A tyrosine on an exposed strand is the most distinctive feature of this site. It offers a binder a broad aromatic ring with a polar tip, and it has greasy neighbors on the same sheet. Beside the sheet, a helix and the loop after it add a leucine and two alanines, while a few acidic residues are scattered around the edges. The target is a phage gp6-like head-tail connector protein from Sphingobacteriaceae, a relative of the proteins that help join a phage's head to its tail. The binder is a 75-residue minibinder. Every structure and every verdict below was computed; nothing was measured in a laboratory.

Target sequence: MTTKEILKLYKIEMIIEQVNGYKIKNFIGGGDMEPFFSLAYATADTVDEDVIPAIQHFLNGNIPPIDPDLGGIGALATIYSDAVRFHNPYNGEIEQTIPLEHFKIIALAWRDFLLH

Starting binder sequence: MAEIPELTLDEARELAKANGFSLFRDKETGFLAVSDPRDPSSEGKIYFGSDDDEDDPDVQAQAFSAVAYAVRKKQ

The predicted pose of the binder on its target:
């Protein structure tokens, strides 16, 4: 699937919002991915430094020596070799499961949007 | 000229206020948050940042995103 097809599948929009004249690049839609990327990974550097390497590590079949979690209080994701799973921050239940290959494409699209 | 000026946490705090929100450091969690002060529920707080330096450009970018997220959710 192309990047555009995957963004459409998850109903994701990457936009510049204007709030009182400030132009803010934001990630809309995608369920838990909206607060995950918007709140925890709002710069290209954080995506490049933390998100992409973690995804690629698991796609290569490696197992991290420590906790495979990403995000923060508002949007906690756990990465597995097959998928990313988002948990409800209040009760711990899995809210969303996303194939890891799809998540990589989405993260790269967000990083590219932030750069340009 | 400059489409995106260098943005500070103080500017994000003023932006939140202008839109009816409060941007503050939550004393109980230690994290930065945006909330509607008229809604006391913990579920209404939008947490961003951490114990990280408030002068960190990444935290500053997160603050503006959190305000935009709050405005969007109230519409």
């Amino acid at each position: 699937m192309t990047t555009k097809e995957i963004l459409k599948l998850y109903k994701i929009e990457m936009i510049i919002e204007q709030v009182n004249g400030y132009k803010i690049k934001n990630f809309i839609g995608g369920g838990d991915m909206e607060p995950f990327f918007s709140l925890a990974y709002a710069t290209a550097d954080t995506v490049d430094e933390d998100v992409i390497p973690a995804i690629q590590h698991f796609l290569n079949g490696n197992i991290p020596p420590i906790d495979p979690d990403l995000g923060g209080i508002g949007a906690l994701a756990t990465i597995y070799s097959d998928a990313v799973r988002f948990h409800n921050p209040y009760n711990g239940e899995i809210e969303q499961t996303i194939p890891l290959e799809h998540f990589k494409i989405i993260a790269l699209a967000w990083r590219d949007f932030l750069l340009h | 000229m400059a489409e995106i000026p260098e943005l500070t946490l103080d500017e994000a705090r003023e932006l939140a206020k202008a839109n009816g929100f409060s941007l503050f450091r939550d004393k109980e969690t230690g994290f930065l948050a945006v909330s509607d002060p008229r809604d006391p529920s913990s579920e209404g707080k939008i947490y961003f940042g951490s114990d990280d330096d408030e002068d960190d450009p990444d935290v500053q970018a997160q603050a503006f995103s959190a305000v935009a997220y709050a405005v969007r959710k109230k519409q």

The tyrosine is the target's Y22. In the starting design, the binder's L7, L15 and F64 lay against it. Further along the binder's second helix, D58 hydrogen-bonded to the target's T43, Q62 and Y69 met L39, and R72 paired with the acids E17 and E34. The binder's loops covered I73 and Y90. Each variant below is compared with the reference, meaning the best design so far.

The first variant was P5L, a replacement in the binder's N-terminal loop. The score put it level with the starting design, which stayed the reference. Neither the proline nor the leucine held a lasting contact with the target, so a neutral result is unsurprising.

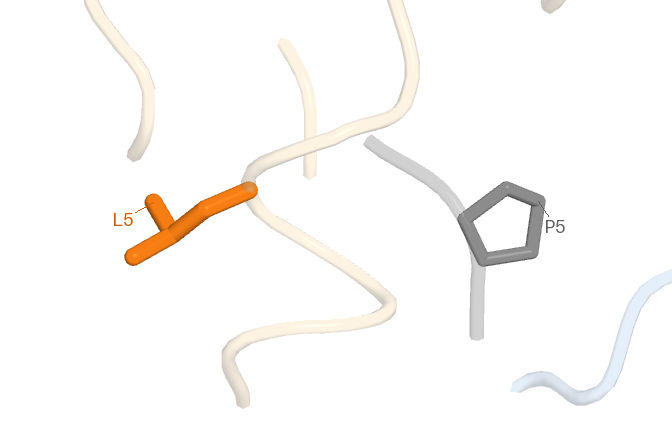
P5L, with the old side chain in gray and the new one in orange; no target residue is close enough to be drawn in blue. In every panel, a dashed line is a polar contact in that particular model; a bond that most other predictions lack is treated as absent in the text.

The next variant, P5L/E11N/S42P, combined the same loop replacement with one on the first helix and one in a long loop. It was superior by the score and became the reference. L5 now rested on the target's G21 and Y22, and the backbone of P42 hydrogen-bonded to Y90. N11 grazed Y22 much as E11 had. P5L alone had been neutral, so the gain came from the other replacements or from the combination, and the trial cannot say which.

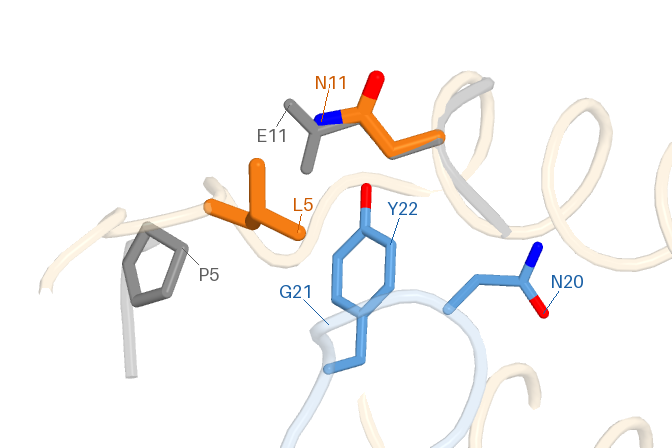
P5L and E11N beside the target's N20, G21 and Y22.

E6D/E43S/A68M changed two loop positions and one on the second helix, where A68 sat against the target's I24. The variant was less likely to bind, by the model, and the reference stood. M68 reached both V19 and I24, but L15 lost its contact with V19, N19 its hydrogen bond to N20, and the backbone of residue 43 its bond to Y90. Perhaps the bulkier methionine disturbed its surroundings, though the three changes cannot be separated.

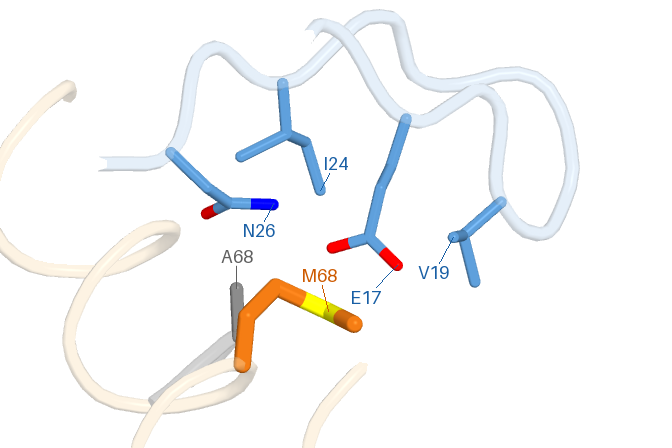
A68M beside the target's E17, V19, I24 and N26.

L5T/L15A/A61K trimmed two leucines near Y22 and put a lysine on the second helix. It was predicted to bind worse than the reference, which was kept. T5 lost the contacts with G21 and Y22, and A15 kept only N20 out of V19, N20 and Y22. K61 did gain a hydrogen bond to the backbone of A42. A likely reason for the result is the loss of greasy surface around the tyrosine, which one new polar contact did not offset.

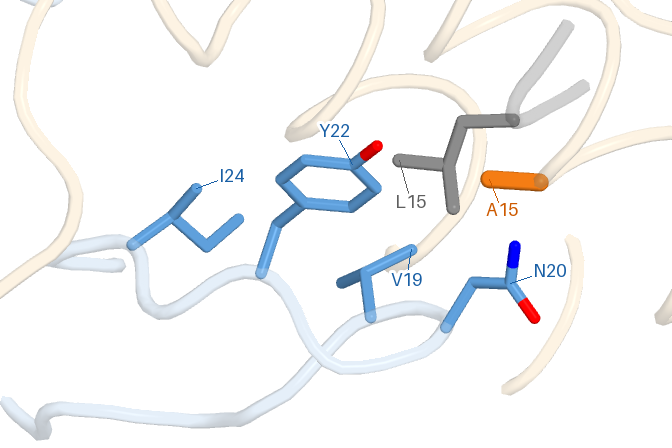
L15A beside the target's V19, N20, Y22 and I24.

L5K/Y47F/S65A touched the N-terminal loop, a loop facing I73, and the middle of the second helix. The calculation disfavored it, and the reference was unchanged. K5 still lay against Y22 and bonded to the backbone of N20, F47 kept its contact with I73, and A65 stayed near S38. The one listed loss was Q62's contact with L39. These contacts do not single out a culprit.

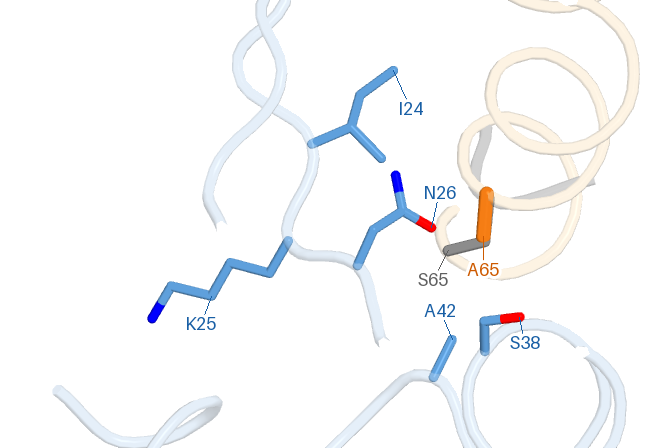
S65A beside the target's I24, K25, N26, S38 and A42.

L5K/N11E/F64Y placed two charged residues near Y22 and added a hydroxyl to F64, the phenylalanine that lies on Y22 and I24. It was inferior by a wide margin, and the reference held. The model could not settle on a placement for this variant, so there are no new contacts to read. Putting charge and polarity into a largely greasy patch is a plausible cause, but the three replacements came together.

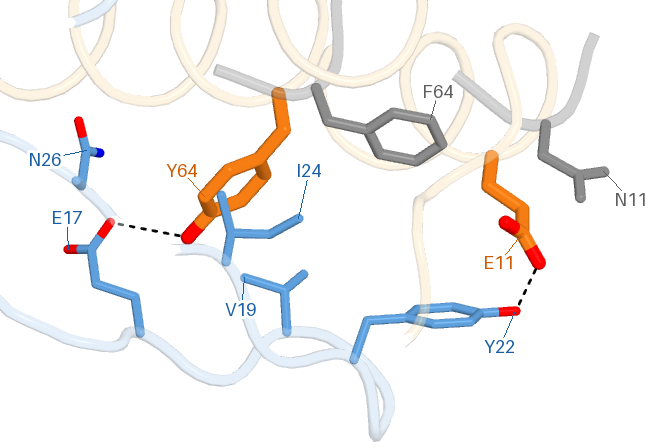
F64Y and N11E beside the target's E17, V19, Y22, I24 and N26.

A68S/V71I made two small changes late in the second helix. The variant was predicted to bind better and became the new reference. S68 kept the alanine's contact with I24 and added hydrogen bonds to E17 and N26, while I71 only brushed V19. Some contacts went the other way: R72 lost its salt bridge with E17, and Q62 its bond to the backbone of A40. Serine's small polar side chain probably suits this mixed spot, though V71I may have contributed.

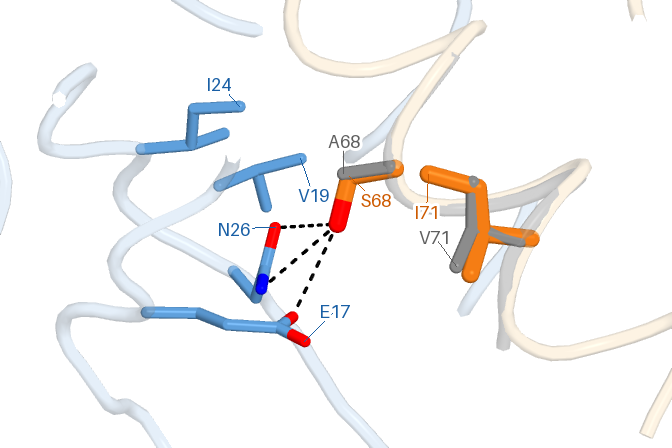
A68S and V71I beside the target's E17, V19, I24 and N26.

Y69F removed a single hydroxyl from the second helix, where Y69 faces the target's E34, P35 and L39. By the model it was less likely to bind, so the reference remained. F69 touched the same three residues, and Q62 and R72 even regained polar contacts. The listed contacts therefore do not explain the drop. Since only the hydroxyl changed, the prediction seems to value it.

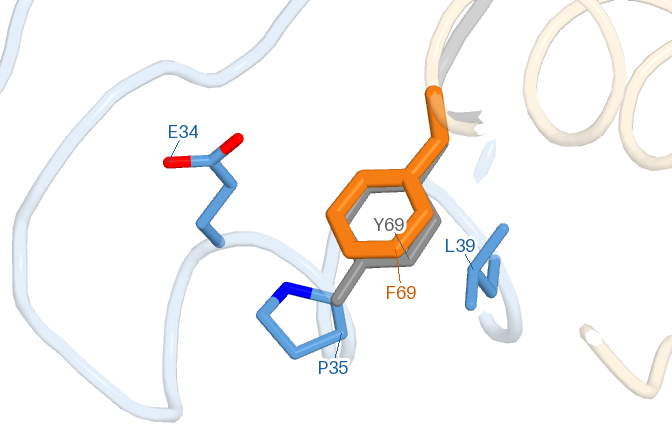
Y69F beside the target's E34, P35 and L39.

F64Y/S65D/A66E altered three consecutive positions on the second helix, facing Y22, I24, S38 and L39. It was predicted to be strongly harmful, and the reference did not change. Again the model gave no reliable placement. Two added negative charges beside the uncharged S38 and L39 may be part of the reason, but the trial does not isolate them from F64Y.

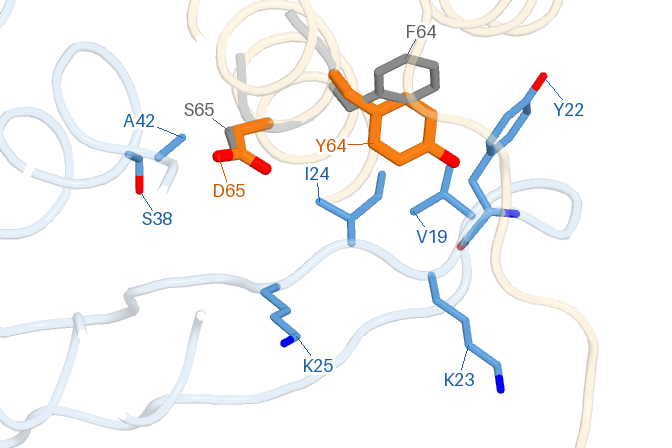
F64Y and S65D, laid onto the earlier design's pose, beside the target's V19, Y22, K23, I24, K25, S38 and A42.

N11E/D58E/F64N changed one residue on the first helix and two on the second. The score placed it far below the reference, which was retained. In the reference, D58 hydrogen-bonded to T43 and touched T46, despite sitting near the like-charged D45. No trustworthy pose emerged for the variant. Exchanging F64's large ring for a small polar asparagine would be expected to cost contact with Y22 and I24, but the other two changes share the blame.

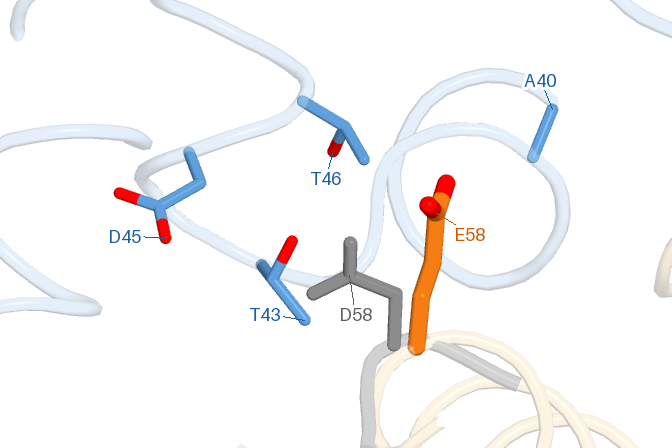
D58E beside the target's A40, T43, D45 and T46.

D58S/Y69L replaced two contact residues on the second helix. It was far less likely to bind, by the model, and the reference stayed in place. S58 only skimmed T43 and T46 and lost the hydrogen bond to T43, while L69 kept L39 but let go of E34 and P35. S65 and R72 picked up polar contacts that evidently did not compensate. The shorter serine and the missing aromatic ring are both reasonable suspects.

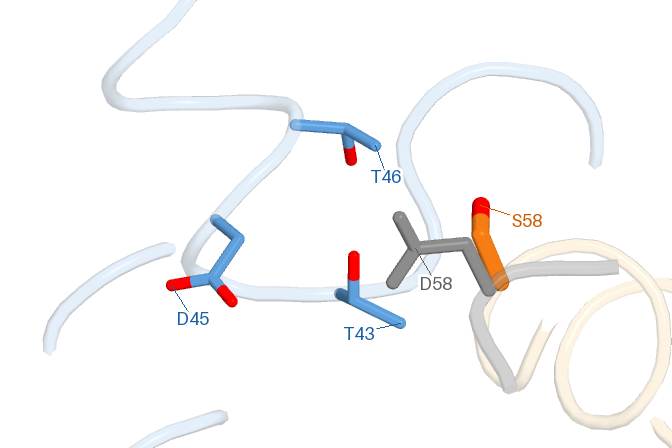
D58S beside the target's T43, D45 and T46.

D58E/S65R lengthened two side chains on the same helix. The calculation disfavored it, and the reference was kept. E58 still lay against T43 but no longer hydrogen-bonded to it, although the charge was the same. R65 gained a good deal, touching I24, N26 and S38 and bonding to the backbone of K25 and S38. The whole binder shifted, however, and L15 lost V19 and N20. The extra length may have forced that shift, with either residue responsible.

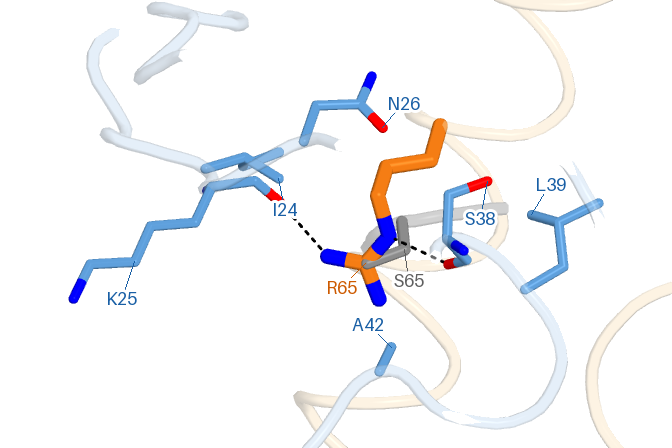
S65R beside the target's I24, K25, N26, S38, L39 and A42.

S65R/Y69H/K73R kept D58 and changed three other positions on the second helix. It ranked about even with the reference, which therefore remained. R65 bonded to the backbone of K25, S38 and A42, H69 hydrogen-bonded to S38 while still meeting E34 and L39, and R73 formed a salt bridge with E34. Against that, L15 lost Y22, N19 lost N20 and I46 lost L39. The new polar contacts seem to have been offset by losses elsewhere.

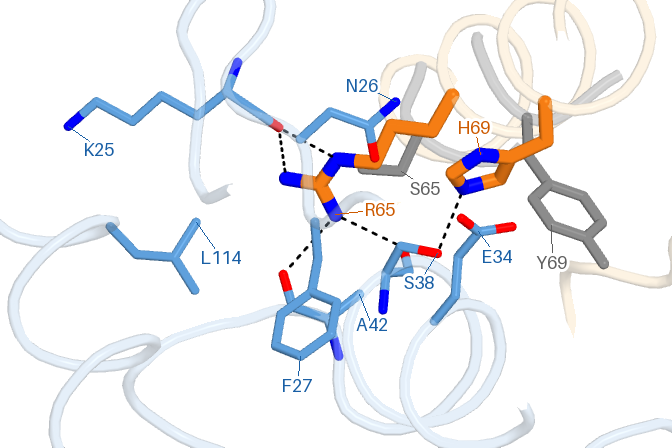
S65R and Y69H beside the target's K25, N26, F27, E34, S38, A42 and L114.

Q62L was a single replacement on the second helix, at a position surrounded by the target's L39, A40 and A42. It was favored by the calculation and became the reference. The glutamine's hydrogen bond to the backbone of L39 disappeared, but L62 touched the same three residues. The backbone of G49 also bonded to that of L39, and Y69 reached S38. A greasy side chain probably suits these greasy neighbors better than a polar one.

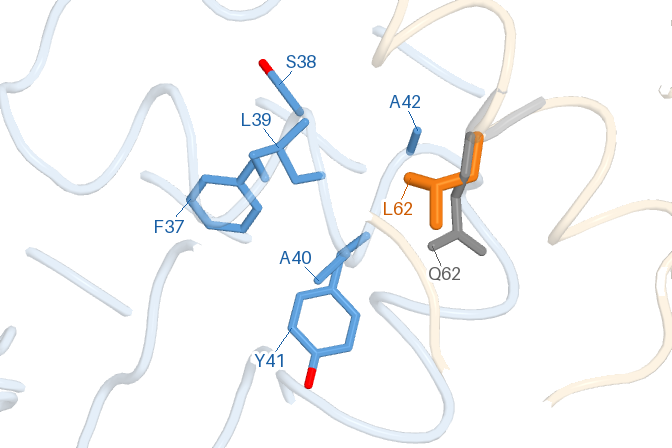
Q62L beside the target's F37, S38, L39, A40, Y41 and A42.

F48M/L62S/A66Y changed three positions around the target's L39, one in a loop and two on the second helix. It was predicted to bind much worse, and the reference was unaffected. M48 lost L39, and S62 regained a hydrogen bond to that residue's backbone but gave up its packing. Y66 did settle against L39, while I46 and G49 lost it. The likely cost is greasy contact with L39, though no single replacement can be blamed.

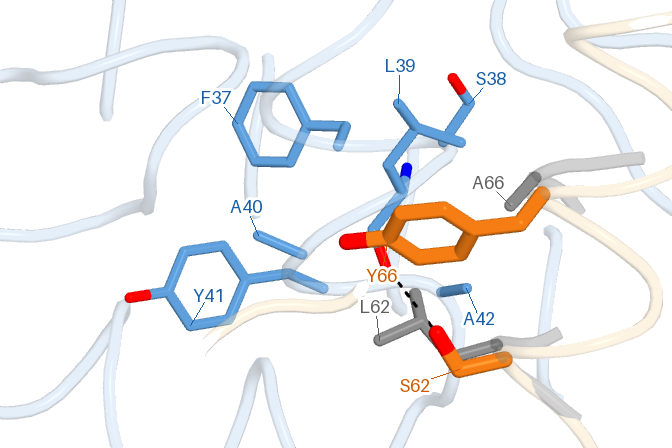
L62S and A66Y beside the target's F37, S38, L39, A40, Y41 and A42.

N11I/S65Q/S68K altered the first helix once and the second helix twice. By the score it was greatly inferior, so the reference carried on. The model found no dependable pose. In the reference, S68 bonded to E17 and N26 and lay on I24. Lysine's charge is opposite to that of E17, but its side chain is far larger than serine's, and that bulk may have been hard to fit. The other two changes could matter equally.

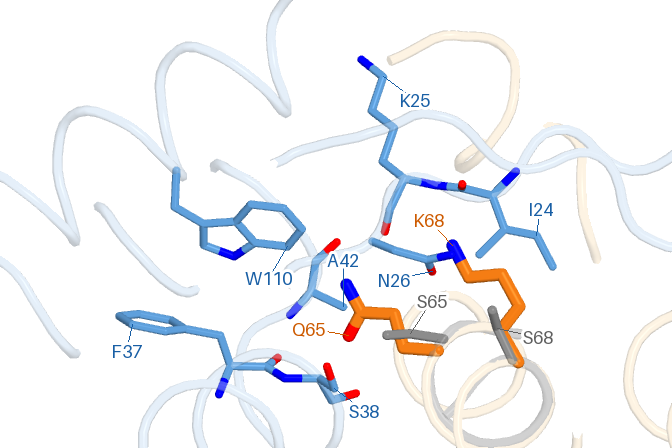
S65Q and S68K, laid onto the earlier design's pose, beside the target's I24, K25, N26, F37, S38, A42 and W110.

N19D/F64Y paired a replacement at the end of the first helix with one on the second. It was predicted to be very harmful, leaving the reference as it was. D19 lost the hydrogen bond to N20, and Y64 touched V19 and I24 but not Y22. The pose moved, and L5 and L15 lost contacts as well. The added polarity at residue 64 may be poorly suited to this greasy patch, but N19D is an equally open explanation.

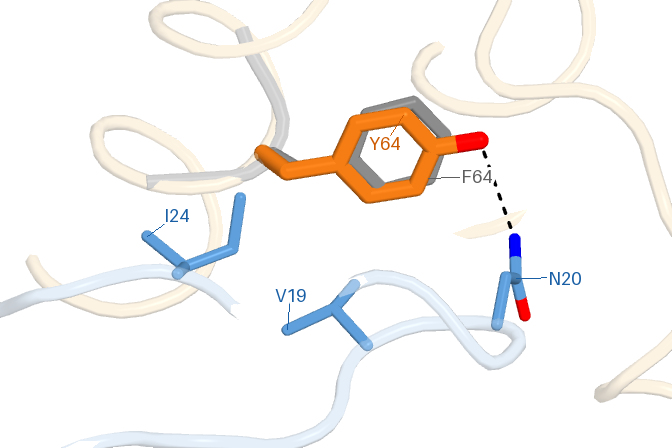
F64Y beside the target's V19, N20 and I24.

I71R put a long, positively charged side chain near the end of the second helix, where I71 had barely met V19. It was predicted to be harmless, neither better nor worse, and the reference was retained. R71 formed a salt bridge with E17 and lay along V19, and R72 gained a bond to the backbone of F27. The contacts look richer, yet the score did not move, and nothing in them says why.

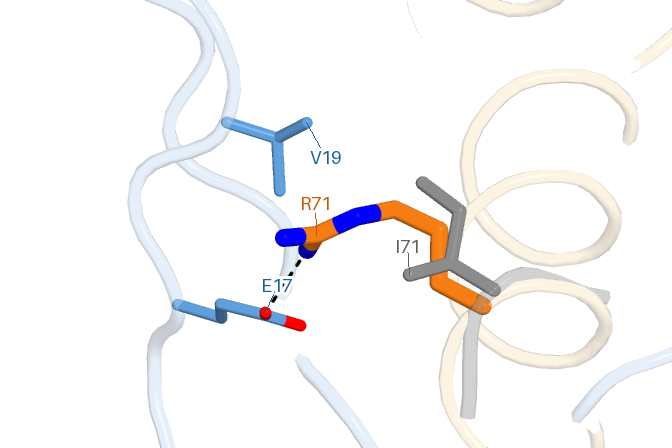
I71R beside the target's E17 and V19.

The overall best is thus the Q62L variant, which carries P5L, E11N, S42P, Q62L, A68S and V71I. It was far superior to the starting design by the score, with a confidently predicted interface.

Final binder sequence: MAEILELTLDNARELAKANGFSLFRDKETGFLAVSDPRDPSPEGKIYFGSDDDEDDPDVQALAFSAVSYAIRKKQ

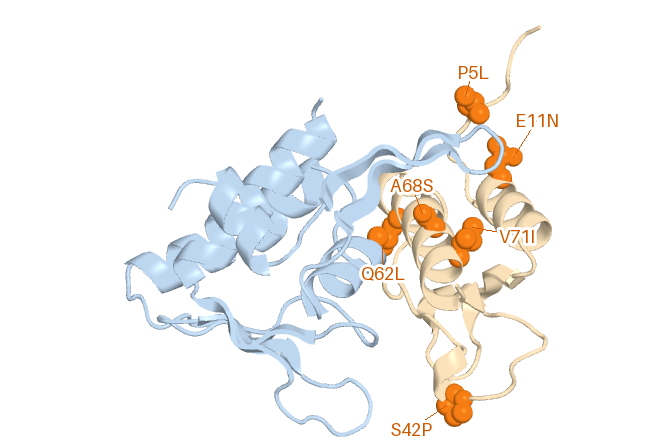
The whole final complex, with the target in pale blue, the binder in pale orange and the side chains that differ from the start as orange spheres.

The predictions favor a binder that covers Y22 and its neighbors V19 and I24 with greasy side chains: leucine at 15 and phenylalanine at 64. Variants with L15A, F64Y or F64N all fell, though always with other changes present. Leucine at 5 helped cover Y22 in the best design, but it was neutral on its own.

Around L39, A40 and A42, leucine at 62 has the clearest support, because it was tested alone. Phenylalanine at 48 also touches L39 and is worth keeping. Next to them, tyrosine at 69 is favored over phenylalanine, again from a single replacement; histidine was tolerated in one combination.

Polar side chains are favored where they are short and have a partner. Aspartate at 58 bonds to T43, and variants with serine or the longer glutamate did worse in combination. Serine at 68 reaches E17 and N26, while methionine and lysine there came with losses. Asparagine at 19 bonds to N20, and arginine at 72 meets N26 and E34. Serine at 65 is the safe choice: arginine was neutral in one set and part of a worse one in another, and no set that changed this residue beat the reference. Position 71 is permissive, accepting isoleucine or arginine equally.

What to avoid, as far as these predictions go, is adding charge or polarity to the greasy patch around Y22, trimming the side chains that cover L39, or trading a packed contact for a lone hydrogen bond. New polar contacts did not guarantee a better score.